A helical phenylalanine stood out in the binding site of the target, a polymerase beta nucleotidyltransferase domain-containing protein from Bacteroidota. Structures and outcomes alike were computed rather than measured, so every effect described here reflects how a predicted interface was rated.

Target sequence: MDLIRKNISALNMLCEKHKVKQLYLFGSVLNNTFTNSSDIDLLIQFYQVDLQDYFDNYMDLKEELEKLFDRQVDLVEDHAIRNPIFRKVVDREKKLIYERKSS

Starting minibinder, 67 residues: SADETRAALREFLLRMIEAAKGSPAELDVEARRAREWVGRNVPDESKRRNYLRLVNVLADVVRAAFQ

That phenylalanine, target Phe55, lay against helices 1 and 3 of the binder. Around it, binder arginines paired with target Asp56, Asp60, Glu63 and Asp74. Each candidate carried one swap in the binder and was compared with the working design, meaning the best up to that point.

## Candidate 1: p.Ala64Leu

With p.Ala64Leu, the prediction was equivalent to that for the starting design. Ala64, on helix 3, had no steady contact with the target, whereas leucine reached target His79. The added contact brought no evident benefit, and alanine stayed.

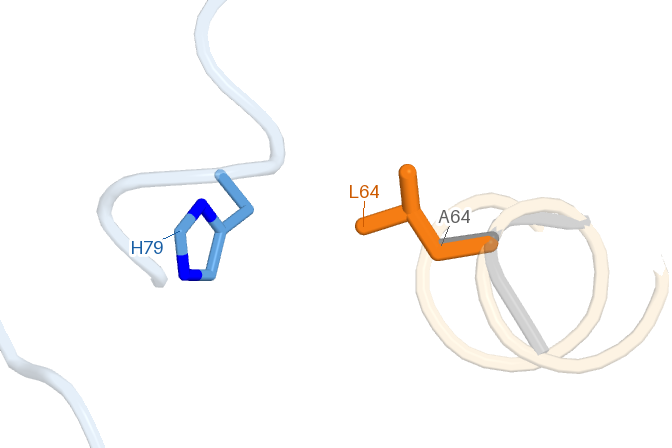
The p.Ala64Leu swap near target His79, with the old binder laid onto the new pose, the old side chain gray, the new one orange and the target's residues blue. Only one of the repeated predictions is pictured each time, with dashes for its possible hydrogen bonds; only those that persist from model to model count as bonds in the text.

## Candidate 2: p.Leu13Phe

Against the target, the p.Leu13Phe variant was predicted to perform far better than the working design. Leu13, on helix 1, had touched only target Phe55, while phenylalanine also met Leu51 and Tyr54. The larger ring probably filled this hydrophobic patch more completely. Binder Arg6 also gained packing against target Glu63, as did binder Asp60 against target Arg82. The swap was carried forward.

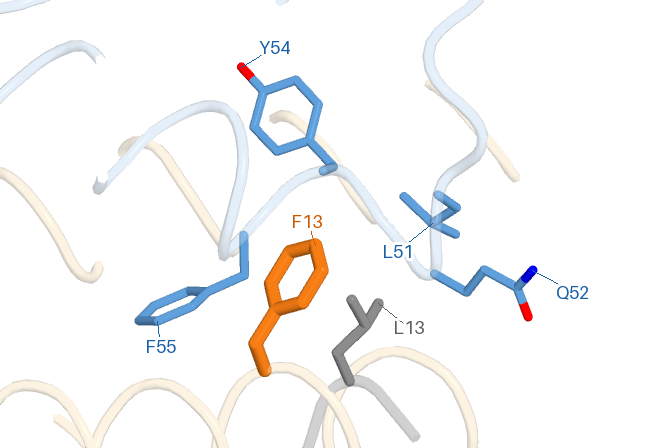
The p.Leu13Phe swap with target Leu51, Gln52, Tyr54 and Phe55.

## Candidate 3: p.Arg10Ser

The p.Arg10Ser form of the binder was expected to grip the target less tightly than the working design. Arg10, on helix 1, had rested against target Phe55 and Asp56 and formed a salt bridge with the latter. Serine kept only the Phe55 contact, and binder Arg6 stopped packing against target Glu63. So small a side chain probably offered little to replace what arginine had supplied.

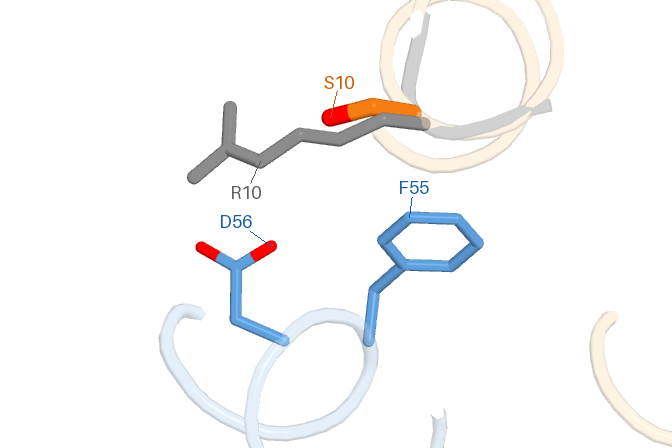
The p.Arg10Ser swap beside target Phe55 and Asp56.

## Candidate 4: p.Arg6His

Compared with the working design, p.Arg6His gave a worse prediction. From helix 1, Arg6 had lain against target Phe55, Met59 and Glu63 and formed salt bridges with Asp56, Asp60 and Glu63. Histidine managed only the Met59 contact and a hydrogen bond to Glu63, while binder Val57 lost touch with target Tyr58. Shorter and mostly uncharged, histidine seemed poorly suited to this acidic cluster.

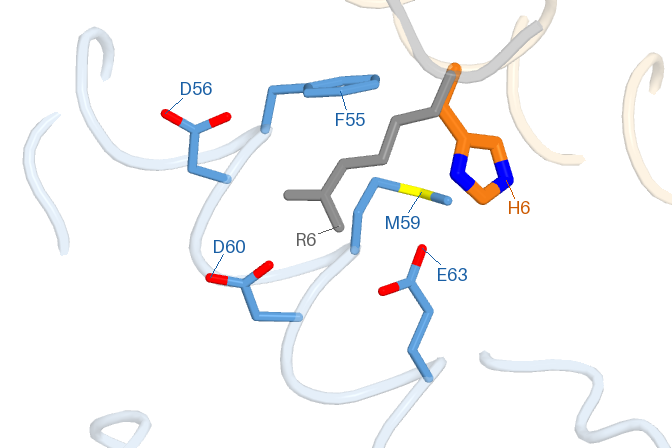
The p.Arg6His swap with target Phe55, Asp56, Met59, Asp60 and Glu63.

## Candidate 5: p.Asn50Val

In the model, the p.Asn50Val variant performed worse than the working design. Asn50, on helix 3, had hydrogen-bonded to target Gln72, but valine merely grazed target Lys62, Gln72 and Asp74. A nonpolar side chain was probably a poor match for these polar neighbours. Binder Leu58 gained contact with target Tyr54, while binder Val57, Val61 and Arg63 lost their packing against target Tyr58, Glu77 and Arg82, respectively.

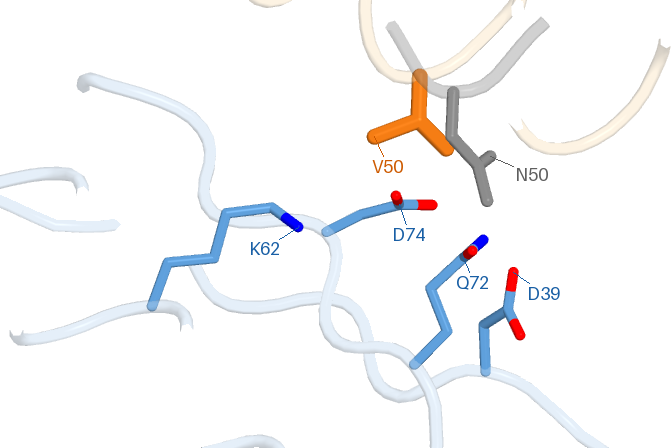
The p.Asn50Val swap among target Asp39, Lys62, Gln72 and Asp74.

## Candidate 6: p.Arg6Lys

The p.Arg6Lys form was predicted to hold the target less tightly than the working design. Lysine preserved the packing against target Phe55, Met59 and Glu63 and the salt bridges to Asp60 and Glu63, but missed Asp56. Charge alone appeared insufficient: arginine's broad guanidinium group can span several carboxylates more readily than lysine's single amine.

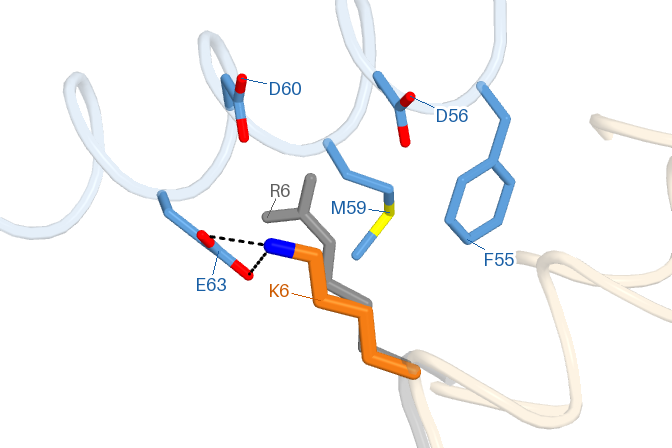
The p.Arg6Lys swap with target Phe55, Asp56, Met59, Asp60 and Glu63.

## Candidate 7: p.Leu9Trp

For p.Leu9Trp, the computed result was far worse than for the working design. Both side chains at this helix 1 position sat against target Phe55, and the only contact lost was the packing of binder Arg6 against target Glu63. The bulky indole may have crowded the interface, but the contacts alone did not explain so large a drop.

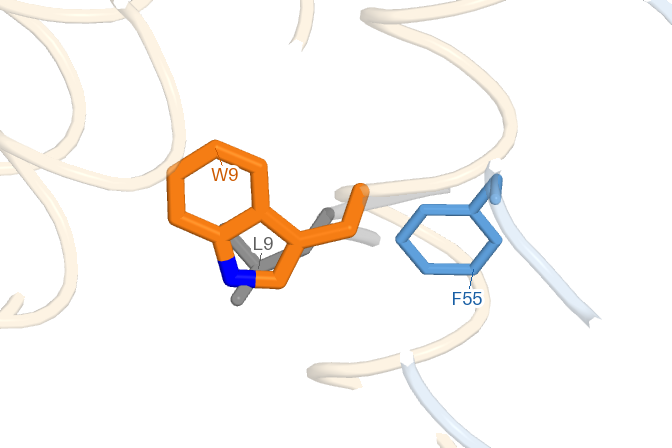
The p.Leu9Trp swap beside target Phe55.

## Candidate 8: p.Arg10Phe

Against the target, the p.Arg10Phe variant was predicted to fare worse than the working design. Phenylalanine still touched target Phe55 but gave up the packing and salt bridge with Asp56. Binder Leu58 gained contact with target Tyr54 as binder Phe13 lost it, and binder Arg6 and Val61 lost packing against target Glu63 and Glu77, respectively. This ring apparently did not make up for the combined losses.

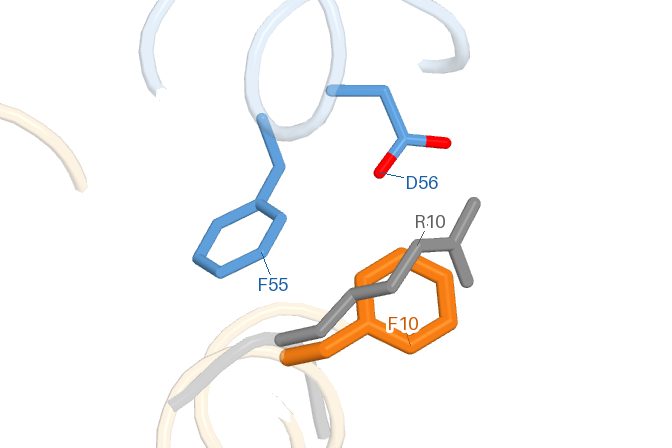
The p.Arg10Phe swap near target Phe55 and Asp56.

## Candidate 9: p.Asn50Leu

The p.Asn50Leu form had a looser predicted grip than the working design. Leucine settled against target Gln72 and Asp74, which valine had only skimmed, but its side chain could not hydrogen-bond to Gln72 either. Together, the two swaps suggested that polar bonding mattered more here than filling space.

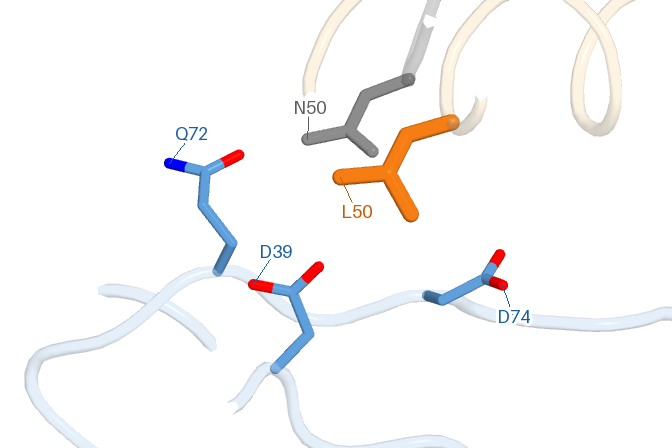
The p.Asn50Leu swap with target Asp39, Gln72 and Asp74.

## Candidate 10: p.Arg6Leu

Set against the working design, p.Arg6Leu came out far worse in the prediction. Leucine lost all of arginine's salt bridges and only brushed target Phe55, Met59 and Glu63. Binder Asp60 also stopped packing against target Arg82. Lysine and histidine had each kept some polar link to the acidic cluster, which may explain why they cost less.

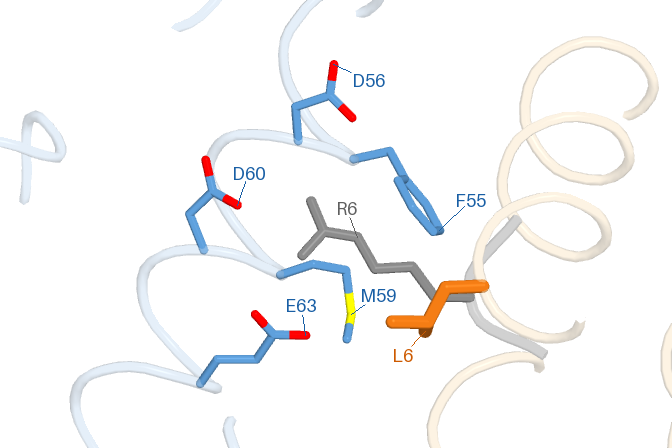
The p.Arg6Leu swap with target Phe55, Asp56, Met59, Asp60 and Glu63.

## Candidate 11: p.Arg53Lys

The p.Arg53Lys variant performed better than the working design in the model. On helix 3, Arg53 had both pressed against target Asp74 and formed a salt bridge with it. Lysine retained just the salt bridge, and binder Arg6 lost its packing against target Glu63. A lone carboxylate may have suited lysine's compact amine, though the contacts gave no clear reason for the gain. Lys53 joined the working design.

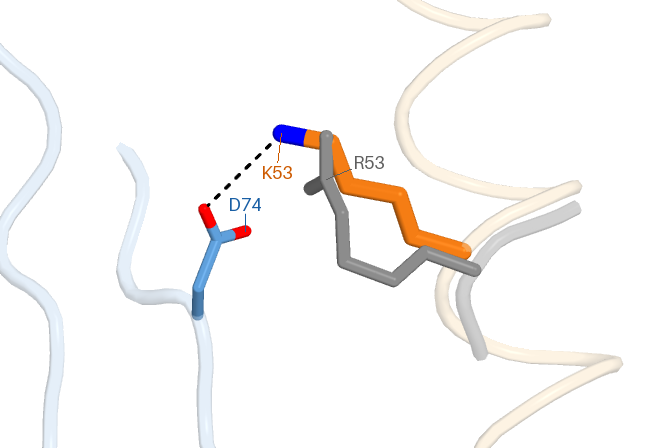
The p.Arg53Lys swap beside target Asp74.

## Candidate 12: p.Phe13Tyr

The p.Phe13Tyr form was expected to bind less tightly than the working design. Tyrosine kept contact with target Leu51 and Phe55 and added a hydrogen bond to the Leu51 backbone, but it no longer met Tyr54. Binder Arg63 also lost packing against target Arg82. Accommodating the hydroxyl may have shifted the ring from its best fit in the hydrophobic patch.

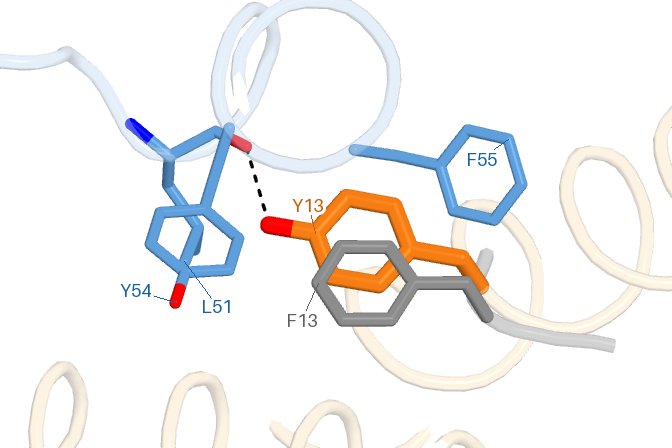
The p.Phe13Tyr swap among target Leu51, Tyr54 and Phe55.

## Candidate 13: p.Leu54Thr

With p.Leu54Thr, the prediction was better than for the working design. Leu54, on helix 3, had leaned on target Tyr58 and Met59, whereas threonine scarcely reached those residues or Lys62. Elsewhere, binder Ser46 gained backbone and side-chain hydrogen bonds to target Gln72. Binder Arg6 regained packing against target Glu63, while binder Arg10 lost its packing against target Asp56. The smaller residue perhaps let the helix settle nearer Gln72. The swap was kept.

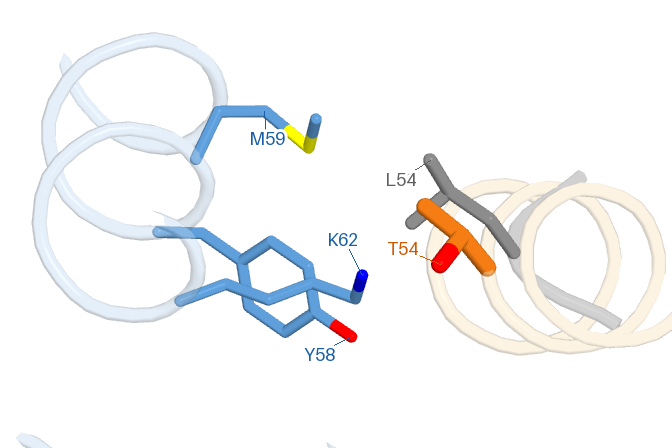
The p.Leu54Thr swap with target Tyr58, Met59 and Lys62.

## Candidate 14: p.Arg10Trp

Against the target, the p.Arg10Trp variant was predicted to perform on par with the working design. Tryptophan stayed against target Phe55 without the salt bridge to Asp56, so that bridge was not indispensable. Its broad ring may have compensated where serine and phenylalanine had not, although those were tried in an earlier working design. Arg10 was retained.

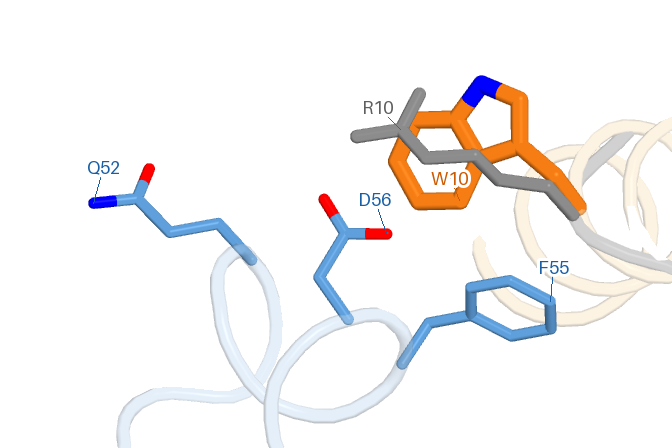
The p.Arg10Trp swap near target Gln52, Phe55 and Asp56.

## Candidate 15: p.Val61Leu

The p.Val61Leu form was modelled as gripping the target about as tightly as the working design. Both residues touched target Tyr54 and Glu77 from helix 3. The longer side chain found no new partner, and valine stayed.

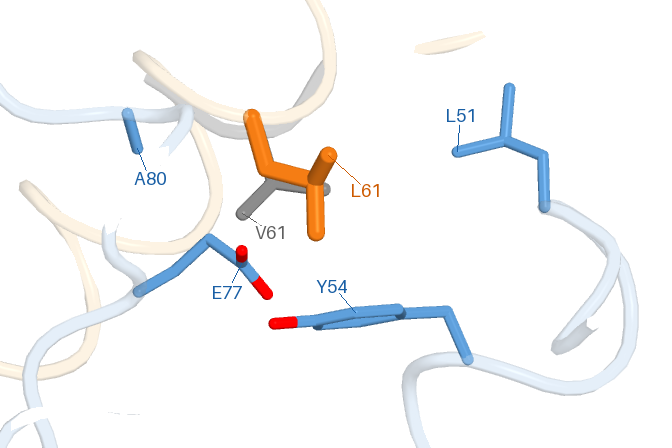
The p.Val61Leu swap with target Leu51, Tyr54, Glu77 and Ala80.

## Candidate 16: p.Asn56Thr

The computed result for p.Asn56Thr was equivalent to that for the working design. Neither residue at this helix 3 position made a lasting contact with the target, which probably explained the indifference. Asparagine was kept.

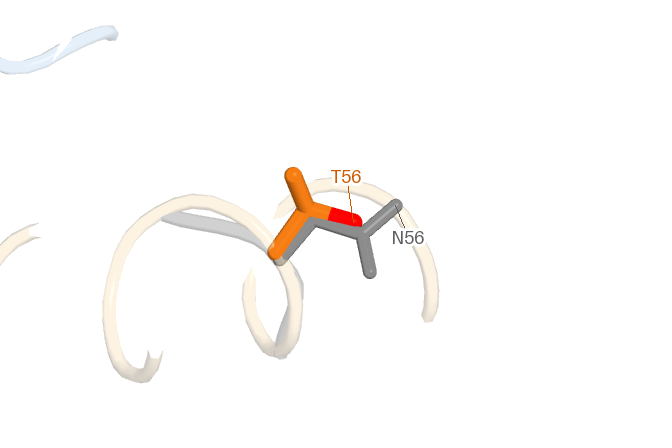
The p.Asn56Thr swap, with no target residue near enough to be drawn.

## Candidate 17: p.Leu58Val

In the model, the p.Leu58Val variant performed about as well as the working design. Leu58, on helix 3, had contacted target Tyr54 and Phe55, while valine met target Tyr58 instead. Binder Arg10 also regained packing against target Asp56. These changes may have offset each other, and leucine remained.

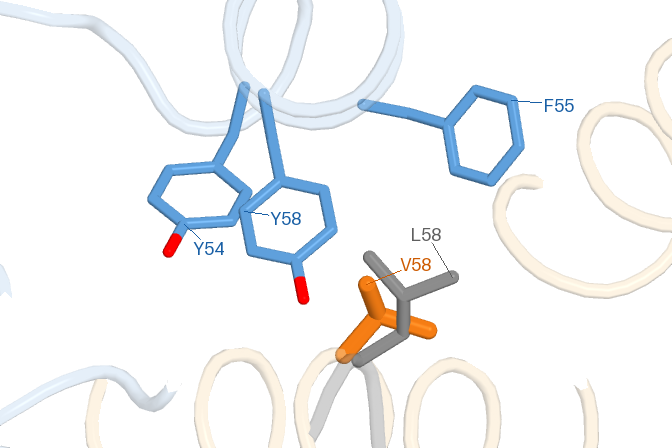
The p.Leu58Val swap among target Tyr54, Phe55 and Tyr58.

## Candidate 18: p.Ile17Val

The p.Ile17Val form was expected to hold the target about as tightly as the working design. Despite having one carbon fewer, valine preserved this helix 1 position's contact with target Leu51. The swap was not carried forward.

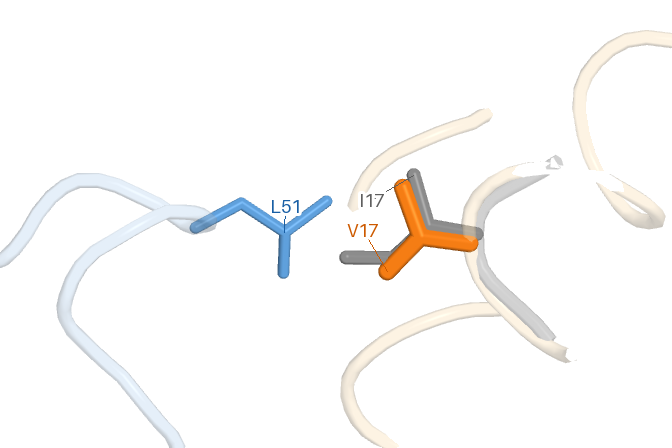
The p.Ile17Val swap beside target Leu51.

## The resulting design

The best design overall combined p.Leu13Phe, p.Arg53Lys and p.Leu54Thr. It had a confidently predicted interface and ranked far above the start.

Final sequence: SADETRAALREFFLRMIEAAKGSPAELDVEARRAREWVGRNVPDESKRRNYLKTVNVLADVVRAAFQ

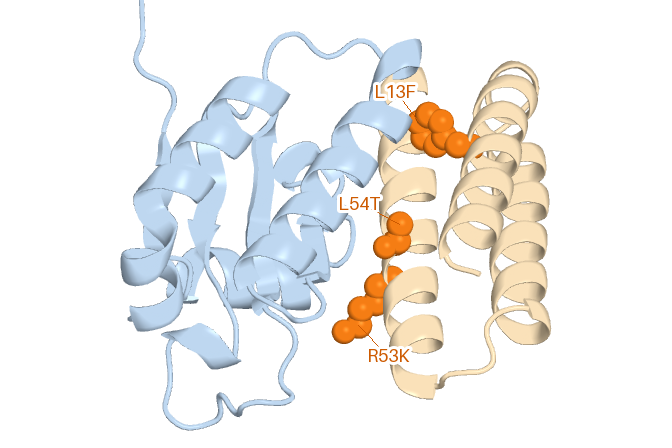
The whole final complex, with the target pale blue, the binder pale orange and the side chains that differ from the start as orange spheres.

## What the target wanted

The predictions favored close hydrophobic packing around target Leu51, Tyr54 and Phe55, with phenylalanine at binder position 13 and leucine at 9. Binder positions 17, 58 and 61 tolerated modest aliphatic changes. Around that core, the model preferred arginine at binder position 6 for target Asp56, Asp60 and Glu63, asparagine at 50 for target Gln72, and lysine at 53 for target Asp74. Threonine outranked leucine at binder position 54, and either arginine or tryptophan served at 10.

In the binder, the predictions argued against replacing Arg6, even with lysine and especially with leucine. They also disfavored tryptophan at 9, serine or phenylalanine at 10, tyrosine at 13, and aliphatic side chains at 50.